This site on the bleomycin resistance protein from Lactobacillaceae poses a mixed chemical problem. Acidic side chains and lysines lie close together among aromatic rings, prolines and exposed backbone, so a binder has to handle both charges as well as nonpolar surface.

Target sequence: MTIKRIAHASFKVTDMAKAVAYYCDGLGFTDKFELQDDQGRPWIKYLEITPGQFLELFYDPDNQPKATHGYDLDGFLHISLEVDDIQQTKRDLEAKGLAVDSEIKYGPDYSYQLWSSDPDGNQIEFMQYTGKSLQMR

Starting binder, a 90-residue minibinder that meets the site with two helices: HRRRRRRPLSPEEREEAEEQAEHLREGVPQLARELRANRRRVAQASRQGGGSRRDRQRRRRRNRSVEARLAFELRQALRALETVEELLEA

Structures and effects alike are computational, with a prediction rather than an assay deciding each outcome. Each design is compared with the template, the best design so far, and its mutations carry forward only where stated. Mutated residues belong to the binder, and their contact partners to the target.

## Design 1: Q20S

Q20, on helix 1, hydrogen-bonds to the target's Y110 and the backbone of P108. Under Q20S, the interface is predicted to become neither stronger nor weaker. The shorter serine makes no lasting contact, which suggests that these two bonds contribute little.

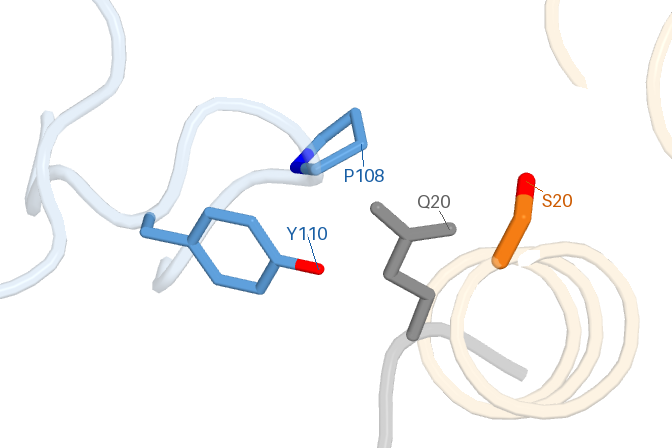
Q20S near target P108 and Y110, with the old side chain gray, the new one orange and target residues blue. In every panel, a dashed line is a polar contact in that particular model; the text goes by what most predictions agree on, which may be fewer bonds.

## Design 2: R61I

R61, on helix 2, rests against target P65, K66 and D120 and hydrogen-bonds to the backbone of the last two. Per the model, R61I probably does not alter affinity. Isoleucine keeps only the packing with P65 and K66, so nonpolar contact may be enough here.

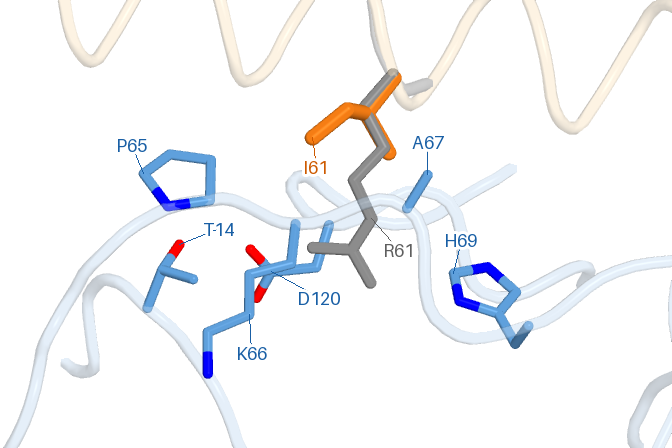
R61I with target P65, K66 and D120.

## Design 3: G27Y

G27, on helix 1, has no side chain and no persistent partner. G27Y on the target: a predicted improvement, and the new template. The tyrosine lies across target K105, G107 and P108 and hydrogen-bonds to Q113. Binder H23 also gains bonds to the backbone of target Y106 and G107, and binder L24 meets P108. The ring probably fills a vacant space and settles the helix against the strand.

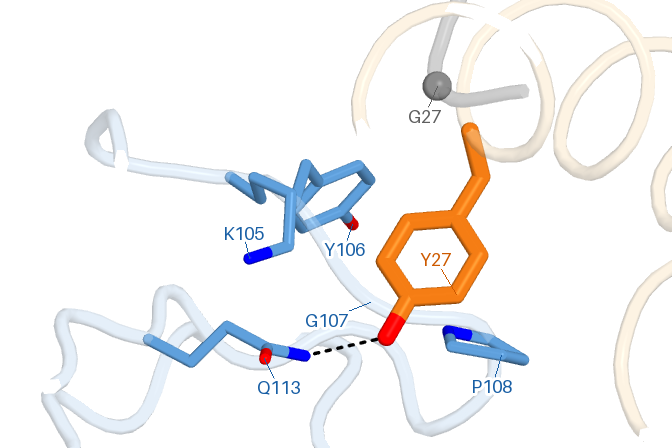
G27Y with target K105, G107, P108 and Q113.

## Design 4: E19V+R41D

On helix 1, E19 forms a salt bridge with target K132, while R41 grazes D101. Under E19V+R41D, the interface is expected to stay about as strong. V19 only brushes target Y110 and D41 has no regular partner, so the bridge to K132 looks dispensable.

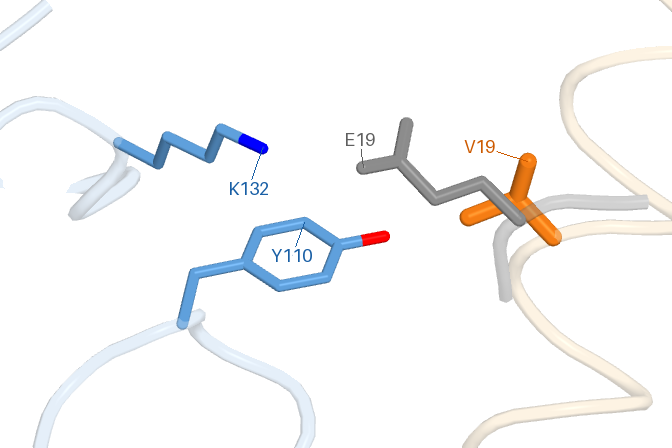
E19V with target Y110 and K132.

## Design 5: R58K+E73L

On helix 2, R58 hydrogen-bonds to target T14, pairs with D15 and lies against P65 and the like-charged K18. E73 skims target Y71 and W115. Per the model, R58K+E73L probably lowers affinity. K58 bridges to target D120 instead but remains near K18, L73 makes no stable contact, and binder D55 loses its bridge to K18. Lysine may serve this polar cluster less well, though either mutation could be responsible.

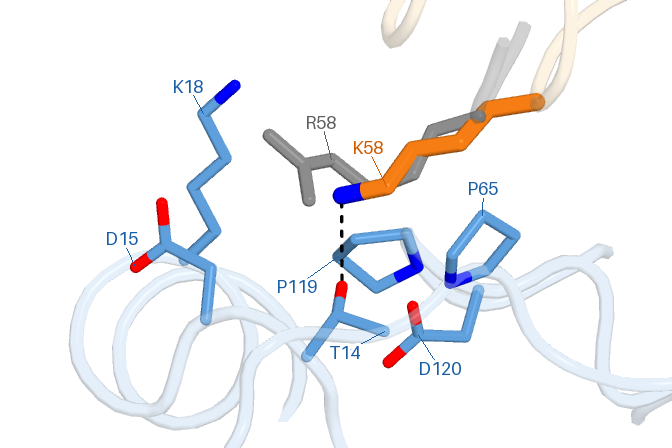
R58K with target T14, D15, K18 and D120.

## Design 6: E34R

E34, on helix 1, touches target S102, bridges to K105 and hydrogen-bonds to the backbone of E103, close to that residue's negative charge. E34R on the target: a predicted impairment. Arginine pairs with E103 and bonds to the V100 backbone but gives up K105, while binder H23 loses contact with target G107 and Y110. Pairing with K105 appears more useful than pairing with E103.

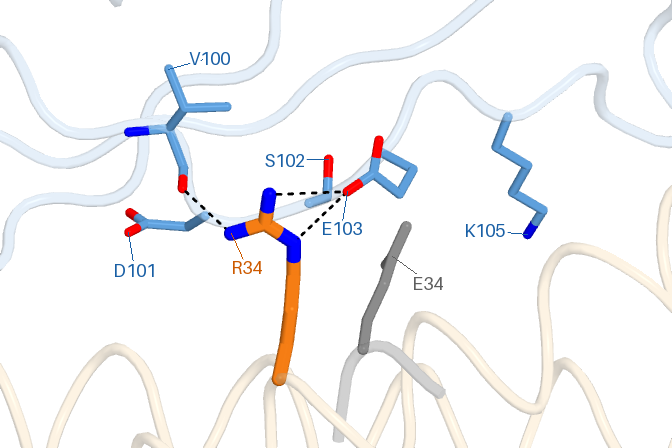
E34R with target V100, S102, E103 and K105.

## Design 7: Y27D+R53H

Y27 covers target K105, G107 and P108 and bonds to Q113, whereas R53, on helix 2, has no consistent contact. Under Y27D+R53H, the interface is predicted to weaken. D27 touches only K105, H53 finds no partner, and binder H23 loses its bonds to the target backbone. Removing the ring is the likelier cause, although the mutations are not tested separately.

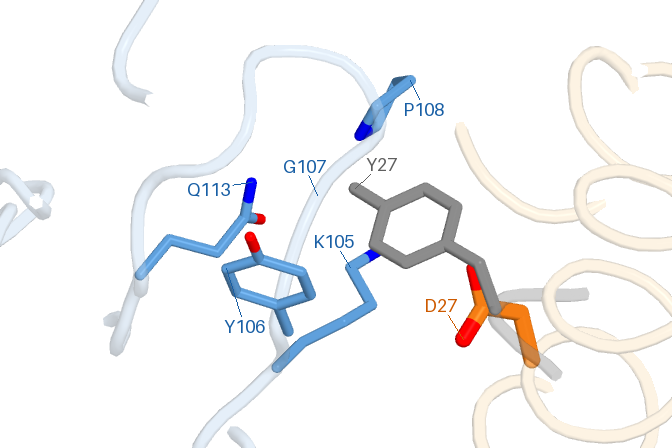
Y27D with target K105, G107, P108 and Q113.

## Design 8: E34D

The template's E34 pairs with target K105 while sitting near the acidic E103. Per the model, E34D probably boosts affinity, and this design becomes the template. Aspartate keeps the salt bridge, the S102 contact and the bond to the E103 backbone, and binder L31 now reaches K105. Being one carbon shorter, it seems to retain the attraction with less repulsion from E103.

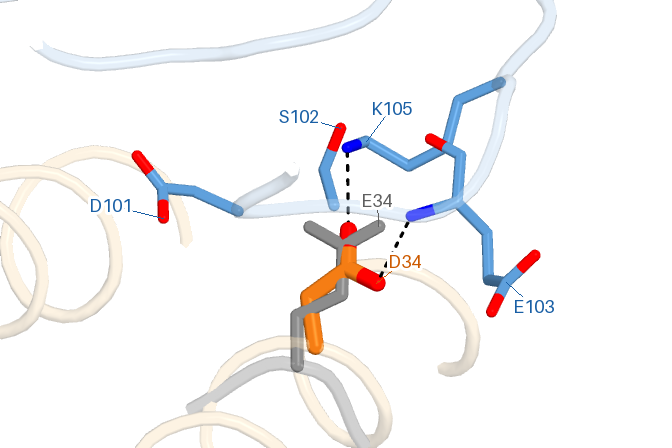
E34D with target S102, E103 and K105.

## Design 9: R54V

R54, on helix 2, makes only glancing contact with target T14 and P61. R54V on the target: a probable wash in the prediction. Valine is just as loosely placed, beside target N63, Q64 and P65, so the position seems peripheral.

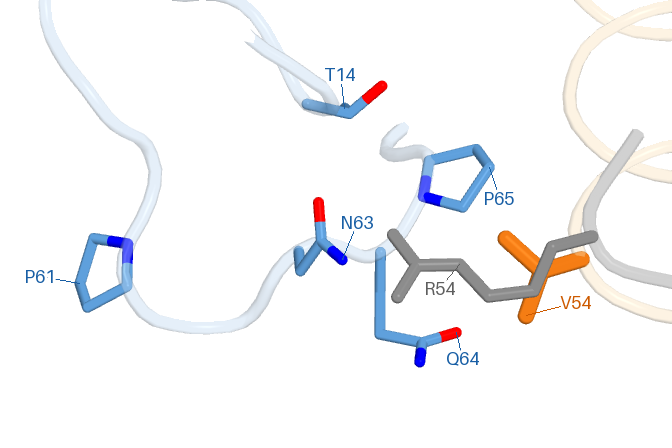
R54V with target T14, P61, N63, Q64 and P65.

## Design 10: D34M+R62K

D34 engages target S102, K105 and the E103 backbone. R62, on helix 2, bridges to target D101, hydrogen-bonds to S117 and touches G121. Under D34M+R62K, the modelled interface becomes weaker. M34 still lies against the same three residues, and K62 against S117 and G121, but neither keeps its salt bridge or hydrogen bond. Those losses plausibly explain the result, without showing which matters more.

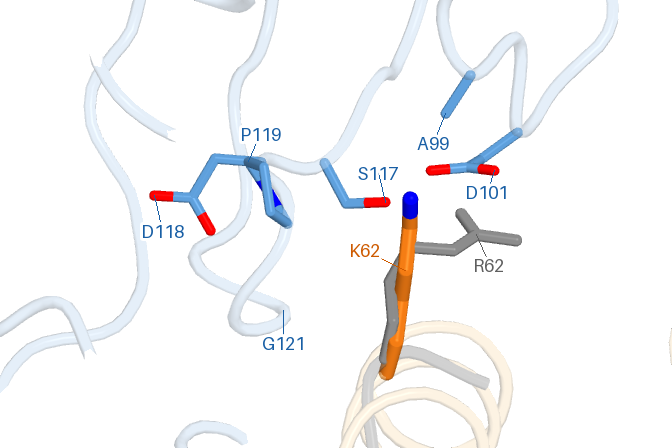
R62K with target D101, S117 and G121.

## Design 11: Y27F+R69M

Y27 hydrogen-bonds to target Q113 alongside its ring contacts. R69, on helix 2, lies against target Y71, W115 and Q123 and bonds to Q123. Per the model, Y27F+R69M probably leaves affinity unchanged. Both hydrogen bonds disappear, but F27 covers target K105 through P108 and Q113, and M69 keeps all three neighbours. Packing appears to be the main job at both positions.

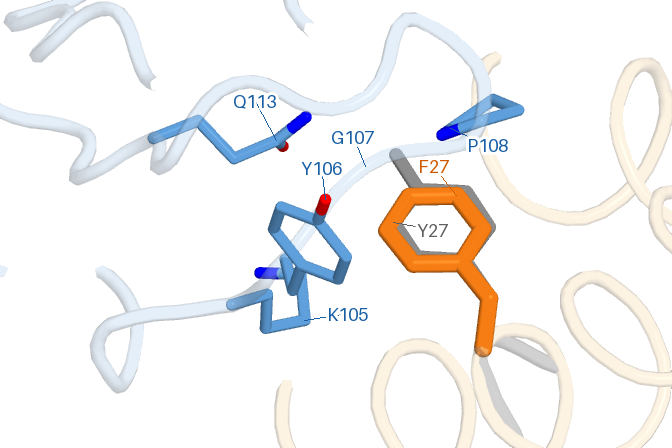
Y27F with target K105 through P108 and Q113.

## Design 12: H23N+E73Q

H23, on helix 1, contacts target Y106, G107 and Y110 and bonds to the backbone of the first two. E73 lightly touches target Y71 and W115. H23N+E73Q on the target: a predicted improvement, so both mutations join the template. N23 keeps both tyrosines and the G107 bond, Q73 remains marginal, and binder L24 regains target P108. A smaller residue at 23 or the loss of charge at 73 might help, but the contacts offer no clear explanation.

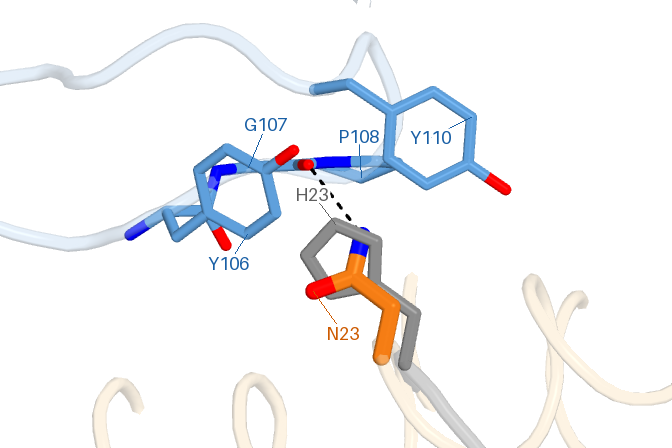
H23N with target Y106, G107, P108 and Y110.

## Design 13: F72Y

F72, on helix 2, leans on target Y71. Under F72Y, the computed interface becomes neither stronger nor weaker. Tyrosine makes the same contact, and its hydroxyl apparently adds nothing.

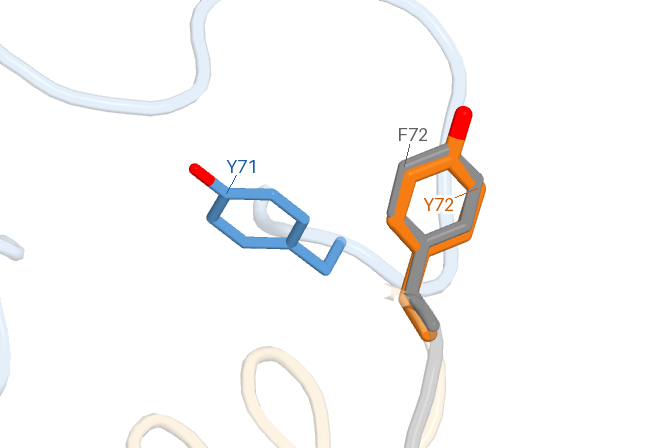
F72Y with target Y71.

## Design 14: E15A

E15, on helix 1, has no regular partner on the target. Per the model, E15A probably has no effect on affinity. Alanine has no partner either, consistent with a position outside the interface.

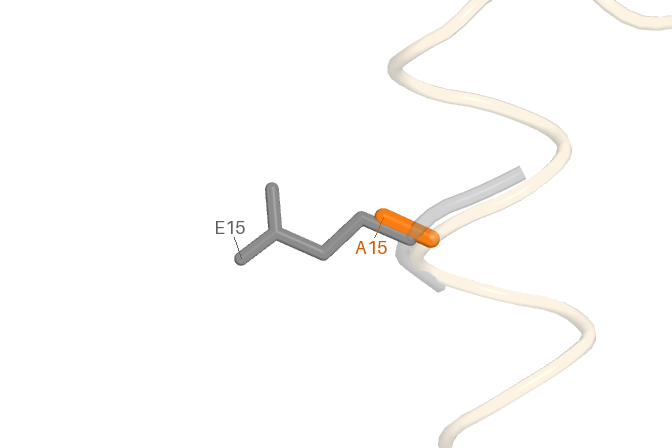
E15A, with no target residue close enough to draw.

## Design 15: R58Q

In this template, R58 bonds to target T14, touches P119 and bridges to D120, near the positive K18. R58Q on the target: a predicted wash. Glutamine hydrogen-bonds to T14, K18, D120 and the P119 backbone. Binder D55 gains a bridge to K18, while binder R62 loses its bonds to target D101 and S117. Gains and losses may cancel, and position 58 seems not to need a charge.

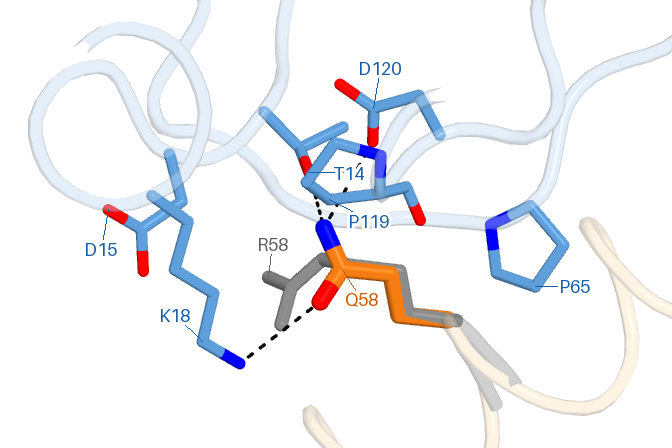
R58Q with target T14, K18, P119 and D120.

## Design 16: Q20F

Q20 now only grazes target Y110. Under Q20F, the interface is predicted to keep about the same strength. Phenylalanine meets target P108, but binder L24 loses that contact and binder R62 loses its bonds to D101 and S117. The ring may simply trade one contact for others.

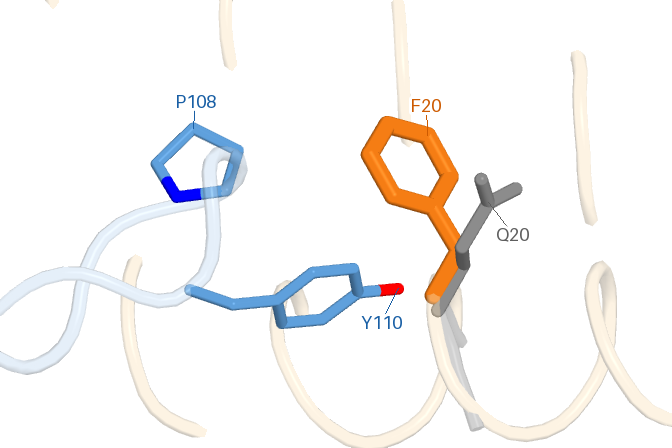
Q20F with target P108 and Y110.

## Design 17: Q44A

Q44, on helix 1, makes no sustained contact with the target. Per the model, Q44A probably leaves affinity where it is. Alanine makes none either, so trimming the side chain seems to remove nothing from the interface.

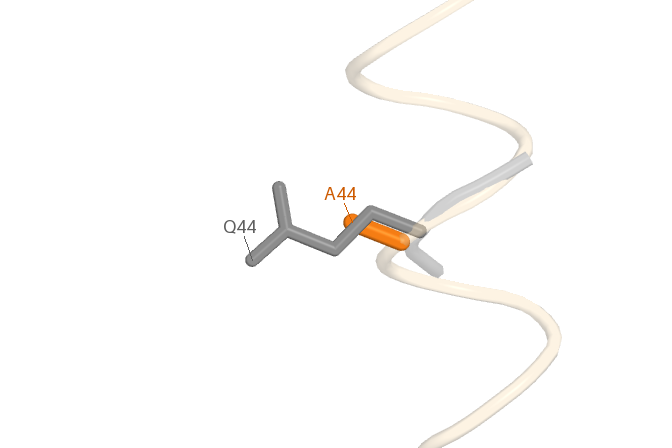
Q44A, with no target residue near enough to show.

## Design 18: T83D

T83, on helix 2, has no stable target partner. T83D on the target: probably a wash, as computed. Aspartate also stays unengaged. Binder R61 gains a hydrogen bond to target H69 and binder L24 loses P108, shifts that appear minor or offsetting.

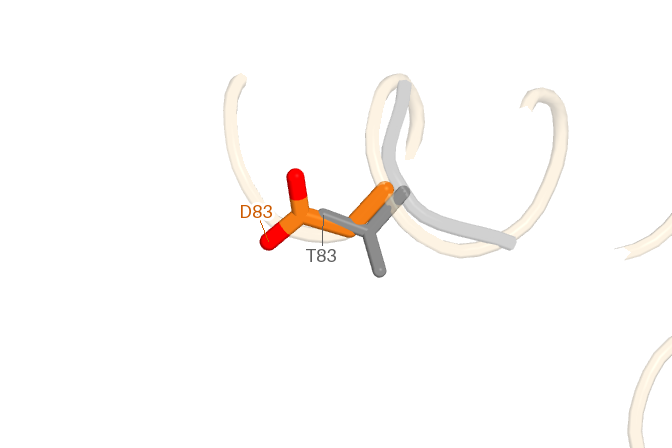
T83D, with no target residue within drawing range.

## Design 19: R41E+R62L

R41 brushes target V100 and D101, while R62 pairs with D101, bonds to S117 and touches G121. Under R41E+R62L, the interface is expected to become weaker. E41 has no lasting contact, L62 touches only target D120, and binder R58 loses T14 and P119. Losing R62 is a plausible cause, since an acid at 41 is tolerated in design 4, but neither mutation is isolated.

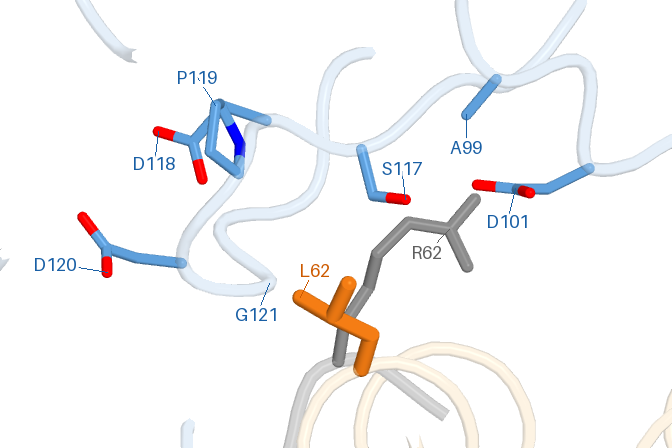
R62L with target D101, S117, D120 and G121.

## The resulting binder

The best design overall is design 12, carrying H23N+G27Y+E34D+E73Q. It is predicted to be far better than the starting binder, and its interface is modelled with confidence.

Final sequence: HRRRRRRPLSPEEREEAEEQAENLREYVPQLARDLRANRRRVAQASRQGGGSRRDRQRRRRRNRSVEARLAFQLRQALRALETVEELLEA

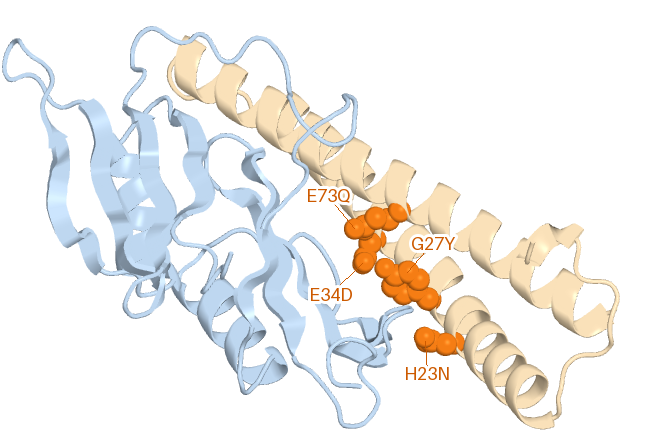
The final complex, with the target pale blue, the binder pale orange and side chains that differ from the start as orange spheres.

## What this target wants

The predictions most clearly favor two features on binder helix 1. One is an aromatic ring at 27, laid over target K105, G107 and P108, with the hydroxyl apparently optional. The other is a short acid at 34, which pairs with K105 and bonds to the E103 backbone without crowding its charge. Asparagine at 23 and glutamine at 73 are favored as a pair.

On binder helix 2, the predictions support keeping arginine at 62, facing target D101 and S117. That evidence is less firm, because both replacements come with a second mutation and two other designs lose its bonds at no net cost. Position 58 accepts arginine or glutamine, both able to bond to target T14. Positions 61, 69 and 72 seem mainly to supply packing, 61 against target P65, and the other two around Y71.

The changes to avoid, by these predictions, are removing the ring at 27 and reversing the charge at 34. Methionine at 34, lysine or leucine at 62, and R58K+E73L are also suspect. The substitutions tried at binder positions 15, 19, 20, 44, 54 and 83 make little predicted difference.